Client: Which surface does this minibinder cover? The target is the BMC domain of EutK, a microcompartment shell protein from Escherichia coli.

Target: ALGLLEVDGMVAAIDAADAMLKAANVRLLSHEVLDPGRLTLVVEGDLAACRAALDAGCAAAMRTGRVISRKEIGRPDDDTQWLVT

Starting binder: SKVVTVRSPEAARELAPLGERFLAAEGRPSAELVALLKSAFAKYGFEDAARADELQVEPVETEDGYRLFIFIARREEGGRPLLNIILVRVPN

The two are predicted to dock like this:
């Protein structure tokens, strides 16, 4: 599963990343700087871990900035309806 | 695994409508739609995504009035999953 969090405010974004990694067993795949002061964080873990990380990251981000978007993404199931080759 | 944000307006204008069509297909995209998306990925330099075994598209409406398409292109290499995540932002 994946968790995506987009944060406005660089201090808020760093605090969010720290909170996410401390709150749950997730791995940070990327941090993308889209605009000045804006960061997109992507983490990977099981769905419950991603949900916990996003909750913690959002709470941390809102202390000094704001959350632009959040999304938890489950992996497609094994019935192959997403397979393309 | 890799996450890339699309910065080219041209690429965003081509990829976003394909993302919408993927979403409208509700997990059952036609082979033609799949080929168009893979071709667009290759055209804009996302060659690993163009070789995906599995494609997923997720929409997000953002607080800043944009729509975000999250393209997830999964491929196996040597028995290990590789994820190419392509982020496309367009105005609502």
């Amino acid at each position: 599963a994946l968790g995506l969090l987009e944060v406005d405010g660089m201090v808020a974004a760093i605090d969010a990343a720290d909170a996410m990694l401390k709150a749950a067993n997730v791995r940070l795949l990327s941090h993308e700087v889209l605009d000045p002061g804006r960061l997109t964080l992507v983490v990977e873990g099981d769905l419950a871990a991603c949900r916990a990380a996003l909750d913690a990251g959002c709470a941390a981000a809102m202390r000094t900035g704001r959350v632009i978007s959040r999304k938890e993404i489950g992996r497609p199931d094994d019935d192959t309806q997403w397979l393309v080759t | 695994s890799k996450v890339v944000t699309v910065r080219s307006p041209e690429a965003a204008r081509e990829l976003a409508p394909l993302g919408e069509r993927f979403l409208a297909a509700e997990g059952r995209p036609s082979a033609e739609l799949v080929a168009l998306l893979k071709s667009a990925f290759a055209k804009y330099g996302f060659e690993d995504a163009a070789r995906a075994d599995e494609l997923q598209v997720e929409p997000v409406e953002t607080e800043d009035g944009y729509r975000l398409f999250i393209f997830i292109a999964r491929r196996e290499e040597g028995g290990r999953p590789l994820l190419n995540i392509i982020l496309v932002r367009v105005p609502n």

Consultant: Mainly a sheet face, where the target's hydrophobic Leu2, Leu4, Leu34 and Ile73 lie among the charged Glu6, Glu32, Arg38 and Lys71. All structures and outcomes here are predictions, so experiments might disagree. The starting binder is our baseline until a mutant improves on it.

Client: What about aspartate in place of Glu58, in the binder's second strand? The glutamate touches target Ile73 and forms a salt bridge with Lys71.

Consultant: Expected binding is about the same. The shorter acid touches both residues without the bridge, which seems dispensable here.

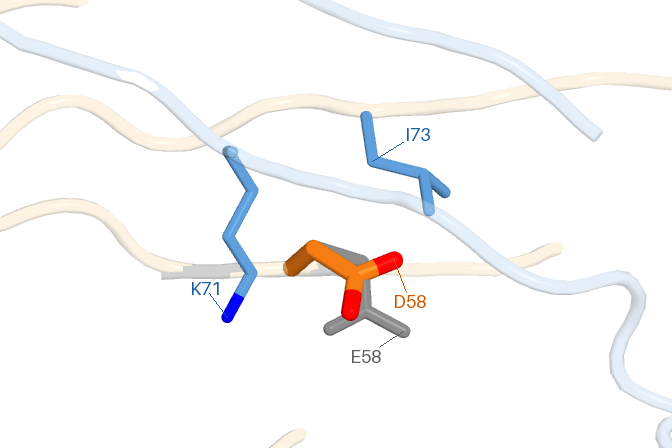
Aspartate (orange) replaces Glu58 (gray) beside target Lys71 and Ile73 (blue). In every panel, a dashed line is a polar contact in that particular model; the text goes by what most predictions agree on, which may be fewer bonds.

Client: And serine in place of second-strand Glu54, which lies against target Trp82, with aspartate in place of Gly78, a loop residue without lasting contacts?

Consultant: No real change is predicted. The serine hydrogen-bonds to target Gln81, perhaps an even trade, while the aspartate finds no partner.

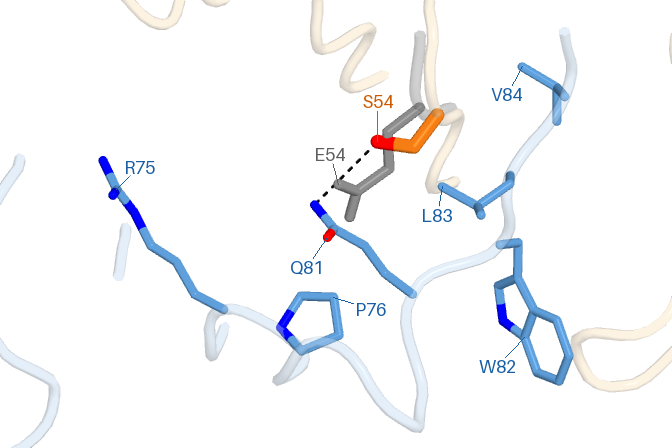
Serine replaces Glu54 near target Gln81 and Trp82.

Client: Lysine in place of Arg89? This fourth-strand arginine pairs with target Glu6, touches Leu34 and sits near the similarly charged Arg38.

Consultant: It should bind about equally, by prediction. Lysine pairs with target Asp35 instead, so one salt bridge may substitute for another.

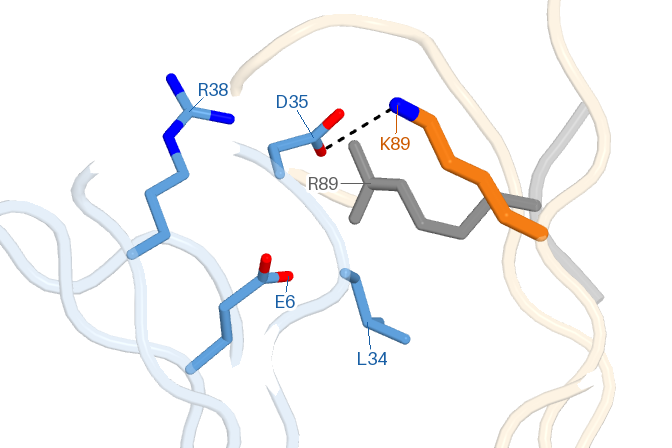
Lysine replaces Arg89 near target Glu6 and Asp35.

Client: Phenylalanine in place of Thr5, which meets target Leu34 from the first strand?

Consultant: That mutant is expected to be a weaker binder. The ring reaches target Glu32, Leu34 and Thr40, but contacts with Val84 disappear elsewhere. Its bulk may disturb the fit.

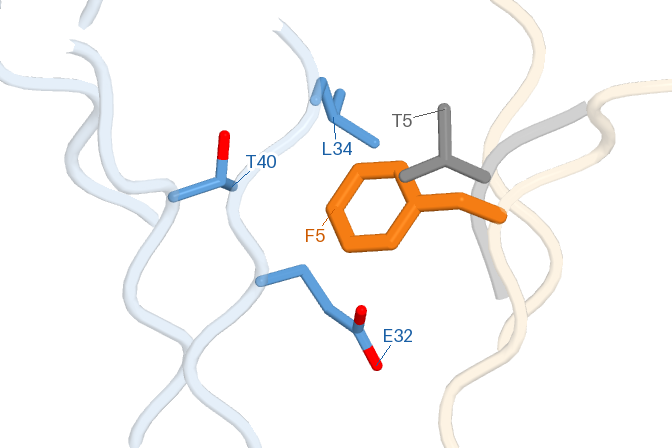
Phenylalanine replaces Thr5 near target Glu32, Leu34 and Thr40.

Client: Tyrosine in place of Arg89, the partner of target Glu6?

Consultant: Probably a weaker binder, though the prediction is uncertain. Tyrosine touches target Leu34 and hydrogen-bonds to Thr40, but unlike lysine it offers no salt bridge, which may matter.

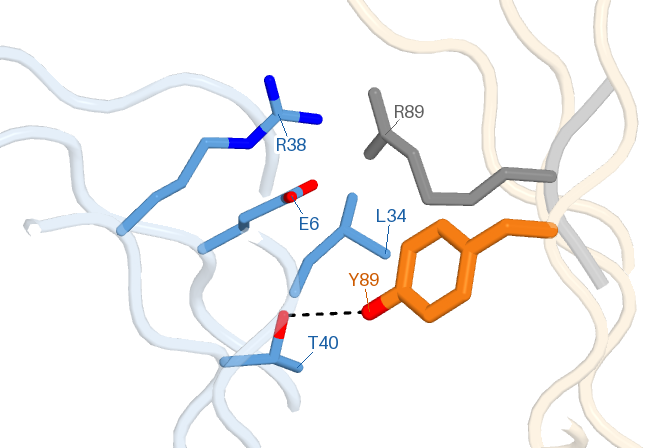
Tyrosine replaces Arg89 near target Glu6, Leu34 and Thr40.

Client: Asparagine in place of Asp53, with phenylalanine in place of Leu55? These second-strand residues make backbone hydrogen bonds to target Val84 and Trp82, respectively.

Consultant: Predicted binding holds level. Neither new residue keeps a stable contact, suggesting that this grip on the target's tail is optional.

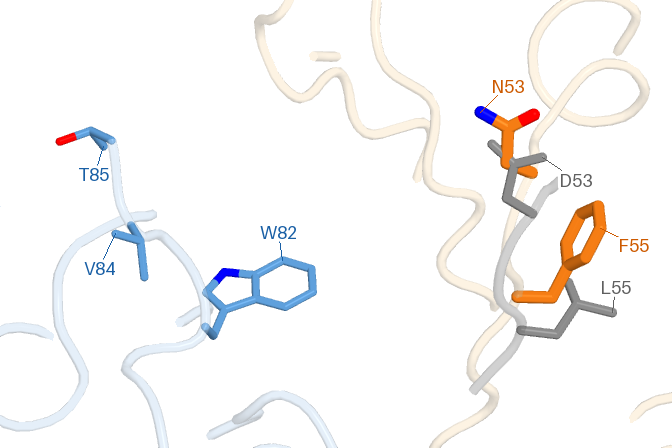
Asparagine and phenylalanine replace Asp53 and Leu55 near target Trp82, Val84 and Thr85.

Client: Alanine in place of Glu63, a loop residue that rests against target Ile68 and bonds to it backbone to backbone?

Consultant: This is expected to be a stronger binder, and it becomes the baseline. Alanine keeps both interactions, so the contacts don't explain the gain.

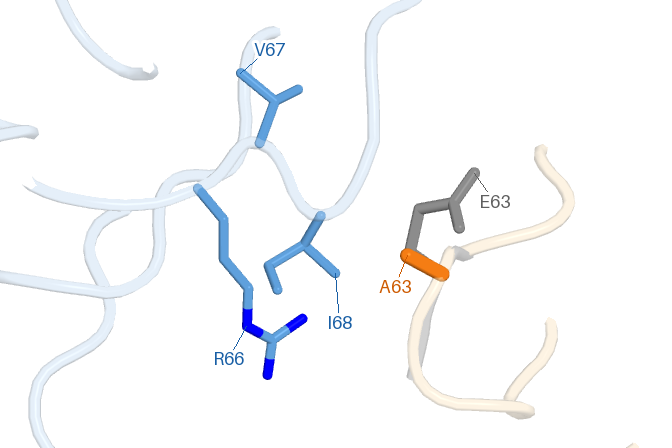
Alanine replaces Glu63 near target Arg66, Val67 and Ile68.

Client: Serine in place of first-strand Lys2, which has no regular partner on the target?

Consultant: The expected strength is much the same. Serine has no partner either, which probably explains it.

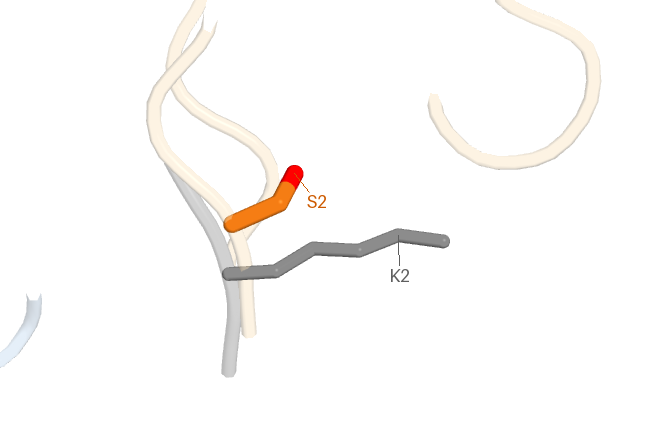
Serine replaces Lys2, with no target residue close enough to draw.

Client: Tryptophan in place of Val34, plus histidine in place of Leu87? The second-helix valine touches target Val84, and the fourth-strand leucine grazes Leu4 and Thr40.

Consultant: A weaker binder is expected. Tryptophan meets target Trp82 and Leu83, histidine meets Leu34, and the binder shifts. Either added bulk or polarity on the hydrophobic face could be responsible.

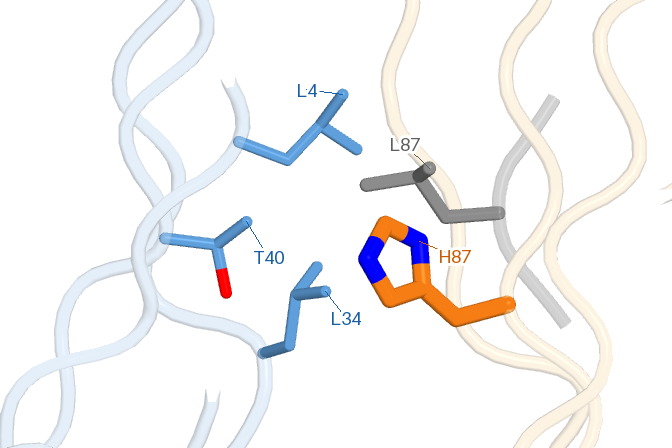
Histidine replaces Leu87 near target Leu4, Leu34 and Thr40.

Client: Leucine in place of Asp53, backbone-bonded to target Val84, and threonine in place of third-strand Arg74, which lies against target Arg75?

Consultant: Binding is predicted to weaken. Neither replacement holds a contact, and binder Glu54 and Gln56 lose theirs around target Arg75, possibly outweighing any relief from charge repulsion.

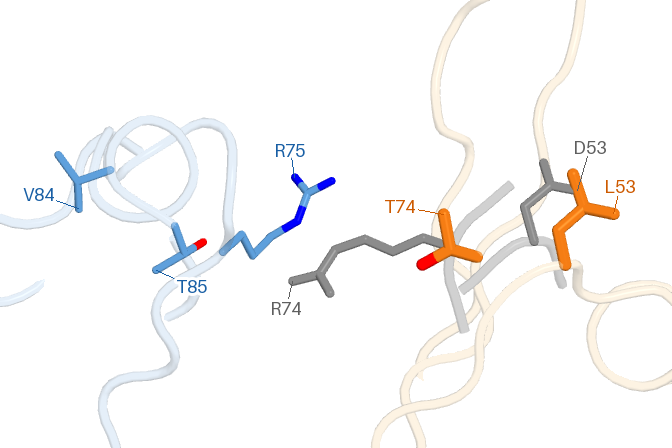
Leucine and threonine replace Asp53 and Arg74 near target Arg75 and Val84.

Client: Phenylalanine in place of third-strand Leu68, which covers target Leu4, with leucine in place of Arg89, which engages target Glu6, Leu34 and Thr40?

Consultant: The pair is expected to make a weaker binder. The ring moves to target Leu34, and the new leucine only brushes Leu34 and Asp35. Lost packing and the lost salt bridge are both plausible causes.

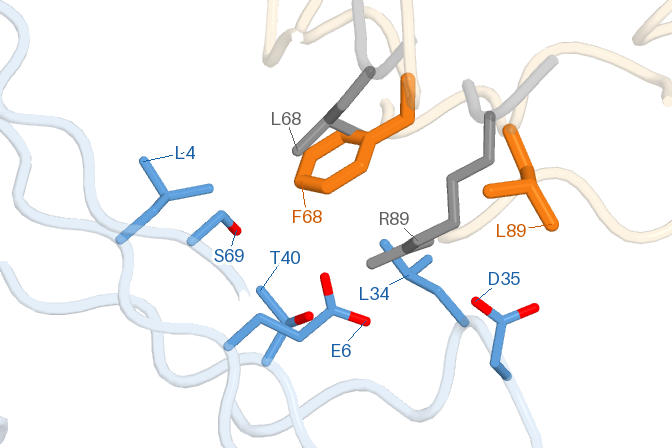
Phenylalanine and leucine replace Leu68 and Arg89 near target Leu4, Glu6 and Leu34.

Client: Glutamine in place of first-strand Val4, which skims target Glu32, and lysine in place of third-strand Glu76, which has no settled contact?

Consultant: The prediction is a slightly stronger binder, so both join the baseline. The glutamine's backbone hydrogen-bonds to target Glu32, and the lysine leans on Trp82. Either could help.

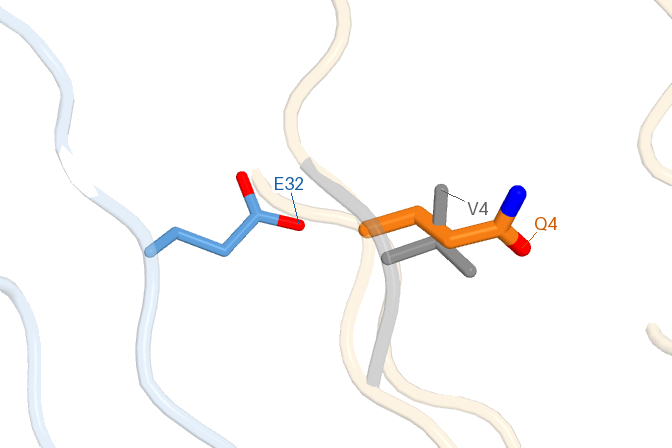
Glutamine replaces Val4 beside target Glu32.

Client: Arginine in place of third-strand Tyr66, which hydrogen-bonds to target Glu6?

Consultant: Expect a weaker binder. Arginine pairs with target Asp35 but approaches Arg38, and the binder shifts. Repulsion or the missing hydrogen bond may be the cost.

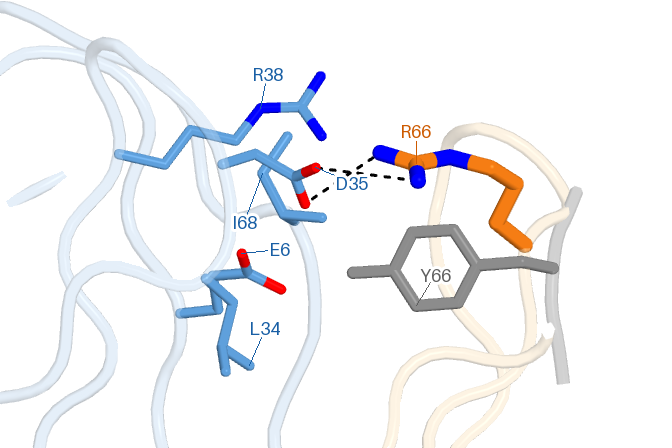
Arginine replaces Tyr66 near target Glu6, Asp35 and Arg38.

Client: What does aspartate in place of Glu58 do on this baseline, where glutamate still bridges to target Lys71 and touches Ile73?

Consultant: Here it is expected to give a weaker binder. Aspartate hardly reaches either residue, and binder Pro59 loses its backbone bond to Lys71. The effect of shortening seems to depend on context.

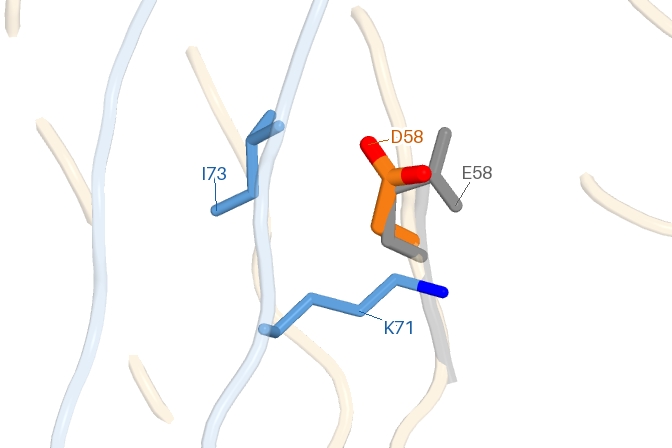
Aspartate replaces Glu58 near target Lys71 and Ile73.

Client: And that same mutation beside target Lys71, together with serine in place of the unengaged Lys2?

Consultant: Predicted binding roughly matches the baseline, which stays. Aspartate touches target Lys71 without a bridge, and serine grazes Ser30. These contacts don't clearly explain why the penalty disappears.

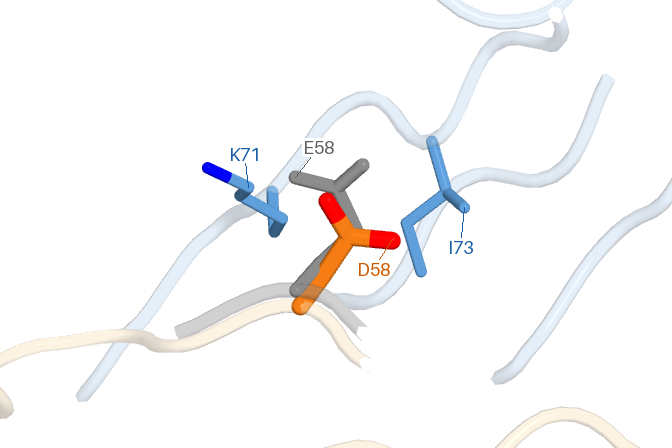
Aspartate replaces Glu58 beside target Lys71 and Ile73.

Client: Methionine in place of the binder's third-strand Arg75, which just brushes target Trp82?

Consultant: This mutant is expected to bind more weakly. Methionine makes no lasting contact, and binder Arg89 loses its bridge to target Glu6, so the effect may be indirect.

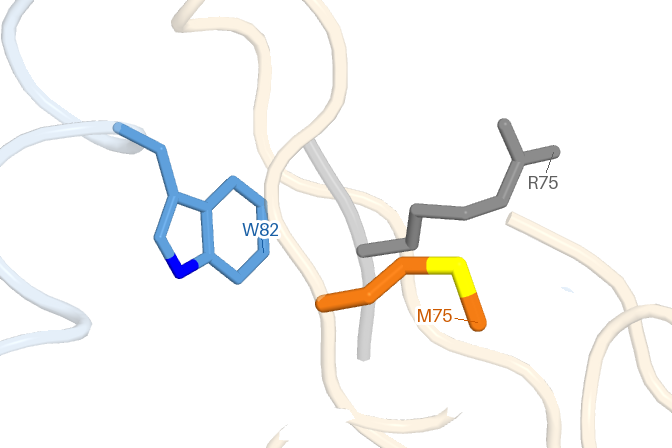
Methionine replaces binder Arg75 near target Trp82.

Client: Phenylalanine in place of Thr5, now that the threonine's backbone and side chain both hydrogen-bond to target Glu32?

Consultant: A far weaker binder is expected. The ring again meets target Glu32, Leu34 and Thr40, but both bonds vanish. This spot appears to suit a small polar residue.

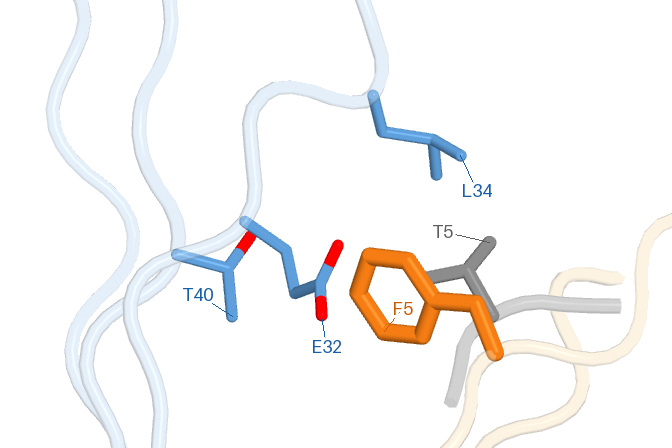
Phenylalanine replaces Thr5 beside target Glu32, Leu34 and Thr40.

Client: Isoleucine in place of Glu54, now skimming target Arg75 and Trp82, with asparagine in place of fourth-strand Leu83, which covers target Leu2?

Consultant: Together they give a weaker predicted binder. Isoleucine contacts the target's Gln81 and Leu83, asparagine scarcely reaches Glu44, and the binder repositions. Losing the hydrophobic contact with Leu2 may hurt, though neither mutation is isolated.

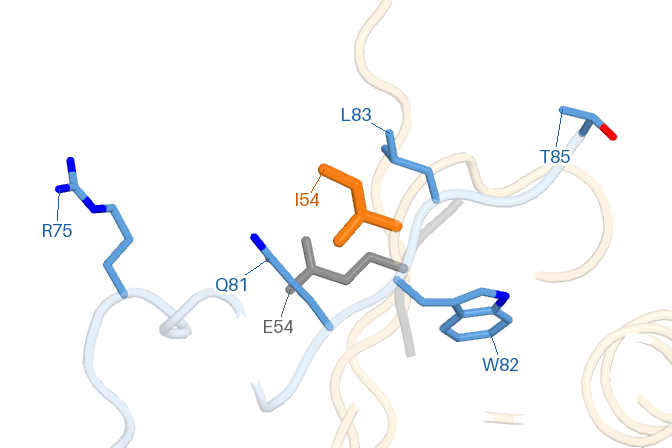
Isoleucine replaces Glu54 near target Gln81, Trp82 and Leu83.

Client: Aspartate in place of Glu58, with serine in place of neighboring Pro59? Both hold target Lys71, by a salt bridge and a backbone hydrogen bond respectively.

Consultant: This is expected to be a stronger binder, and both mutations are kept. Aspartate bridges to target Lys71 and touches Ile73, while serine only grazes Lys71. Removing the rigid proline may let the shorter acid settle into place.

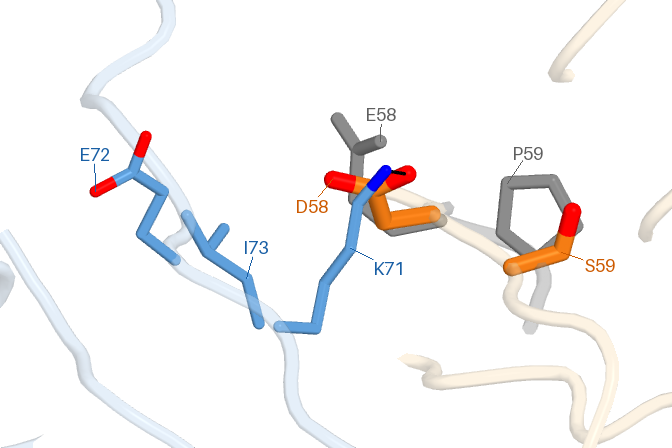
Aspartate and serine replace Glu58 and Pro59 near target Lys71, Glu72 and Ile73.

Client: Which design comes out best overall?

Consultant: That one, carrying Gln4, Asp58, Ser59, Ala63 and Lys76. It is expected to be a far stronger binder than the start, and its interface is confidently predicted.

Final binder: SKVQTVRSPEAARELAPLGERFLAAEGRPSAELVALLKSAFAKYGFEDAARADELQVDSVETADGYRLFIFIARRKEGGRPLLNIILVRVPN

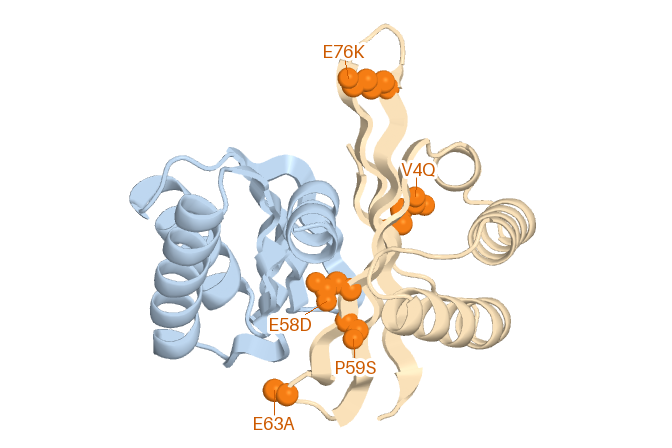
The final complex, with the target pale blue, the binder pale orange and side chains that differ from the start as orange spheres.

Client: So what does this target want from a binder?

Consultant: The predictions favor a hydrophobic center, with binder Leu68, Ile70, Ile72, Leu83, Ile85 and Leu87 covering target Leu2, Leu4, Thr40, Val42 and Ile73. Around it they favor matched polar groups: a small hydrogen-bonding Thr5 and a positive Arg7 at target Glu32, a positive residue at 89 near target Glu6 or Asp35, and acids at 58 and 64 facing target Lys71 and Arg38. Aspartate at 58 does best alongside Ser59, and alanine is preferred to glutamate at 63, where the backbone bonds to target Ile68.

They disfavor a bulky ring at binder position 5, arginine at 66, methionine at 75 and probably an uncharged residue at 89. Polar replacements in the hydrophobic center also look risky, though that evidence comes only from paired mutations.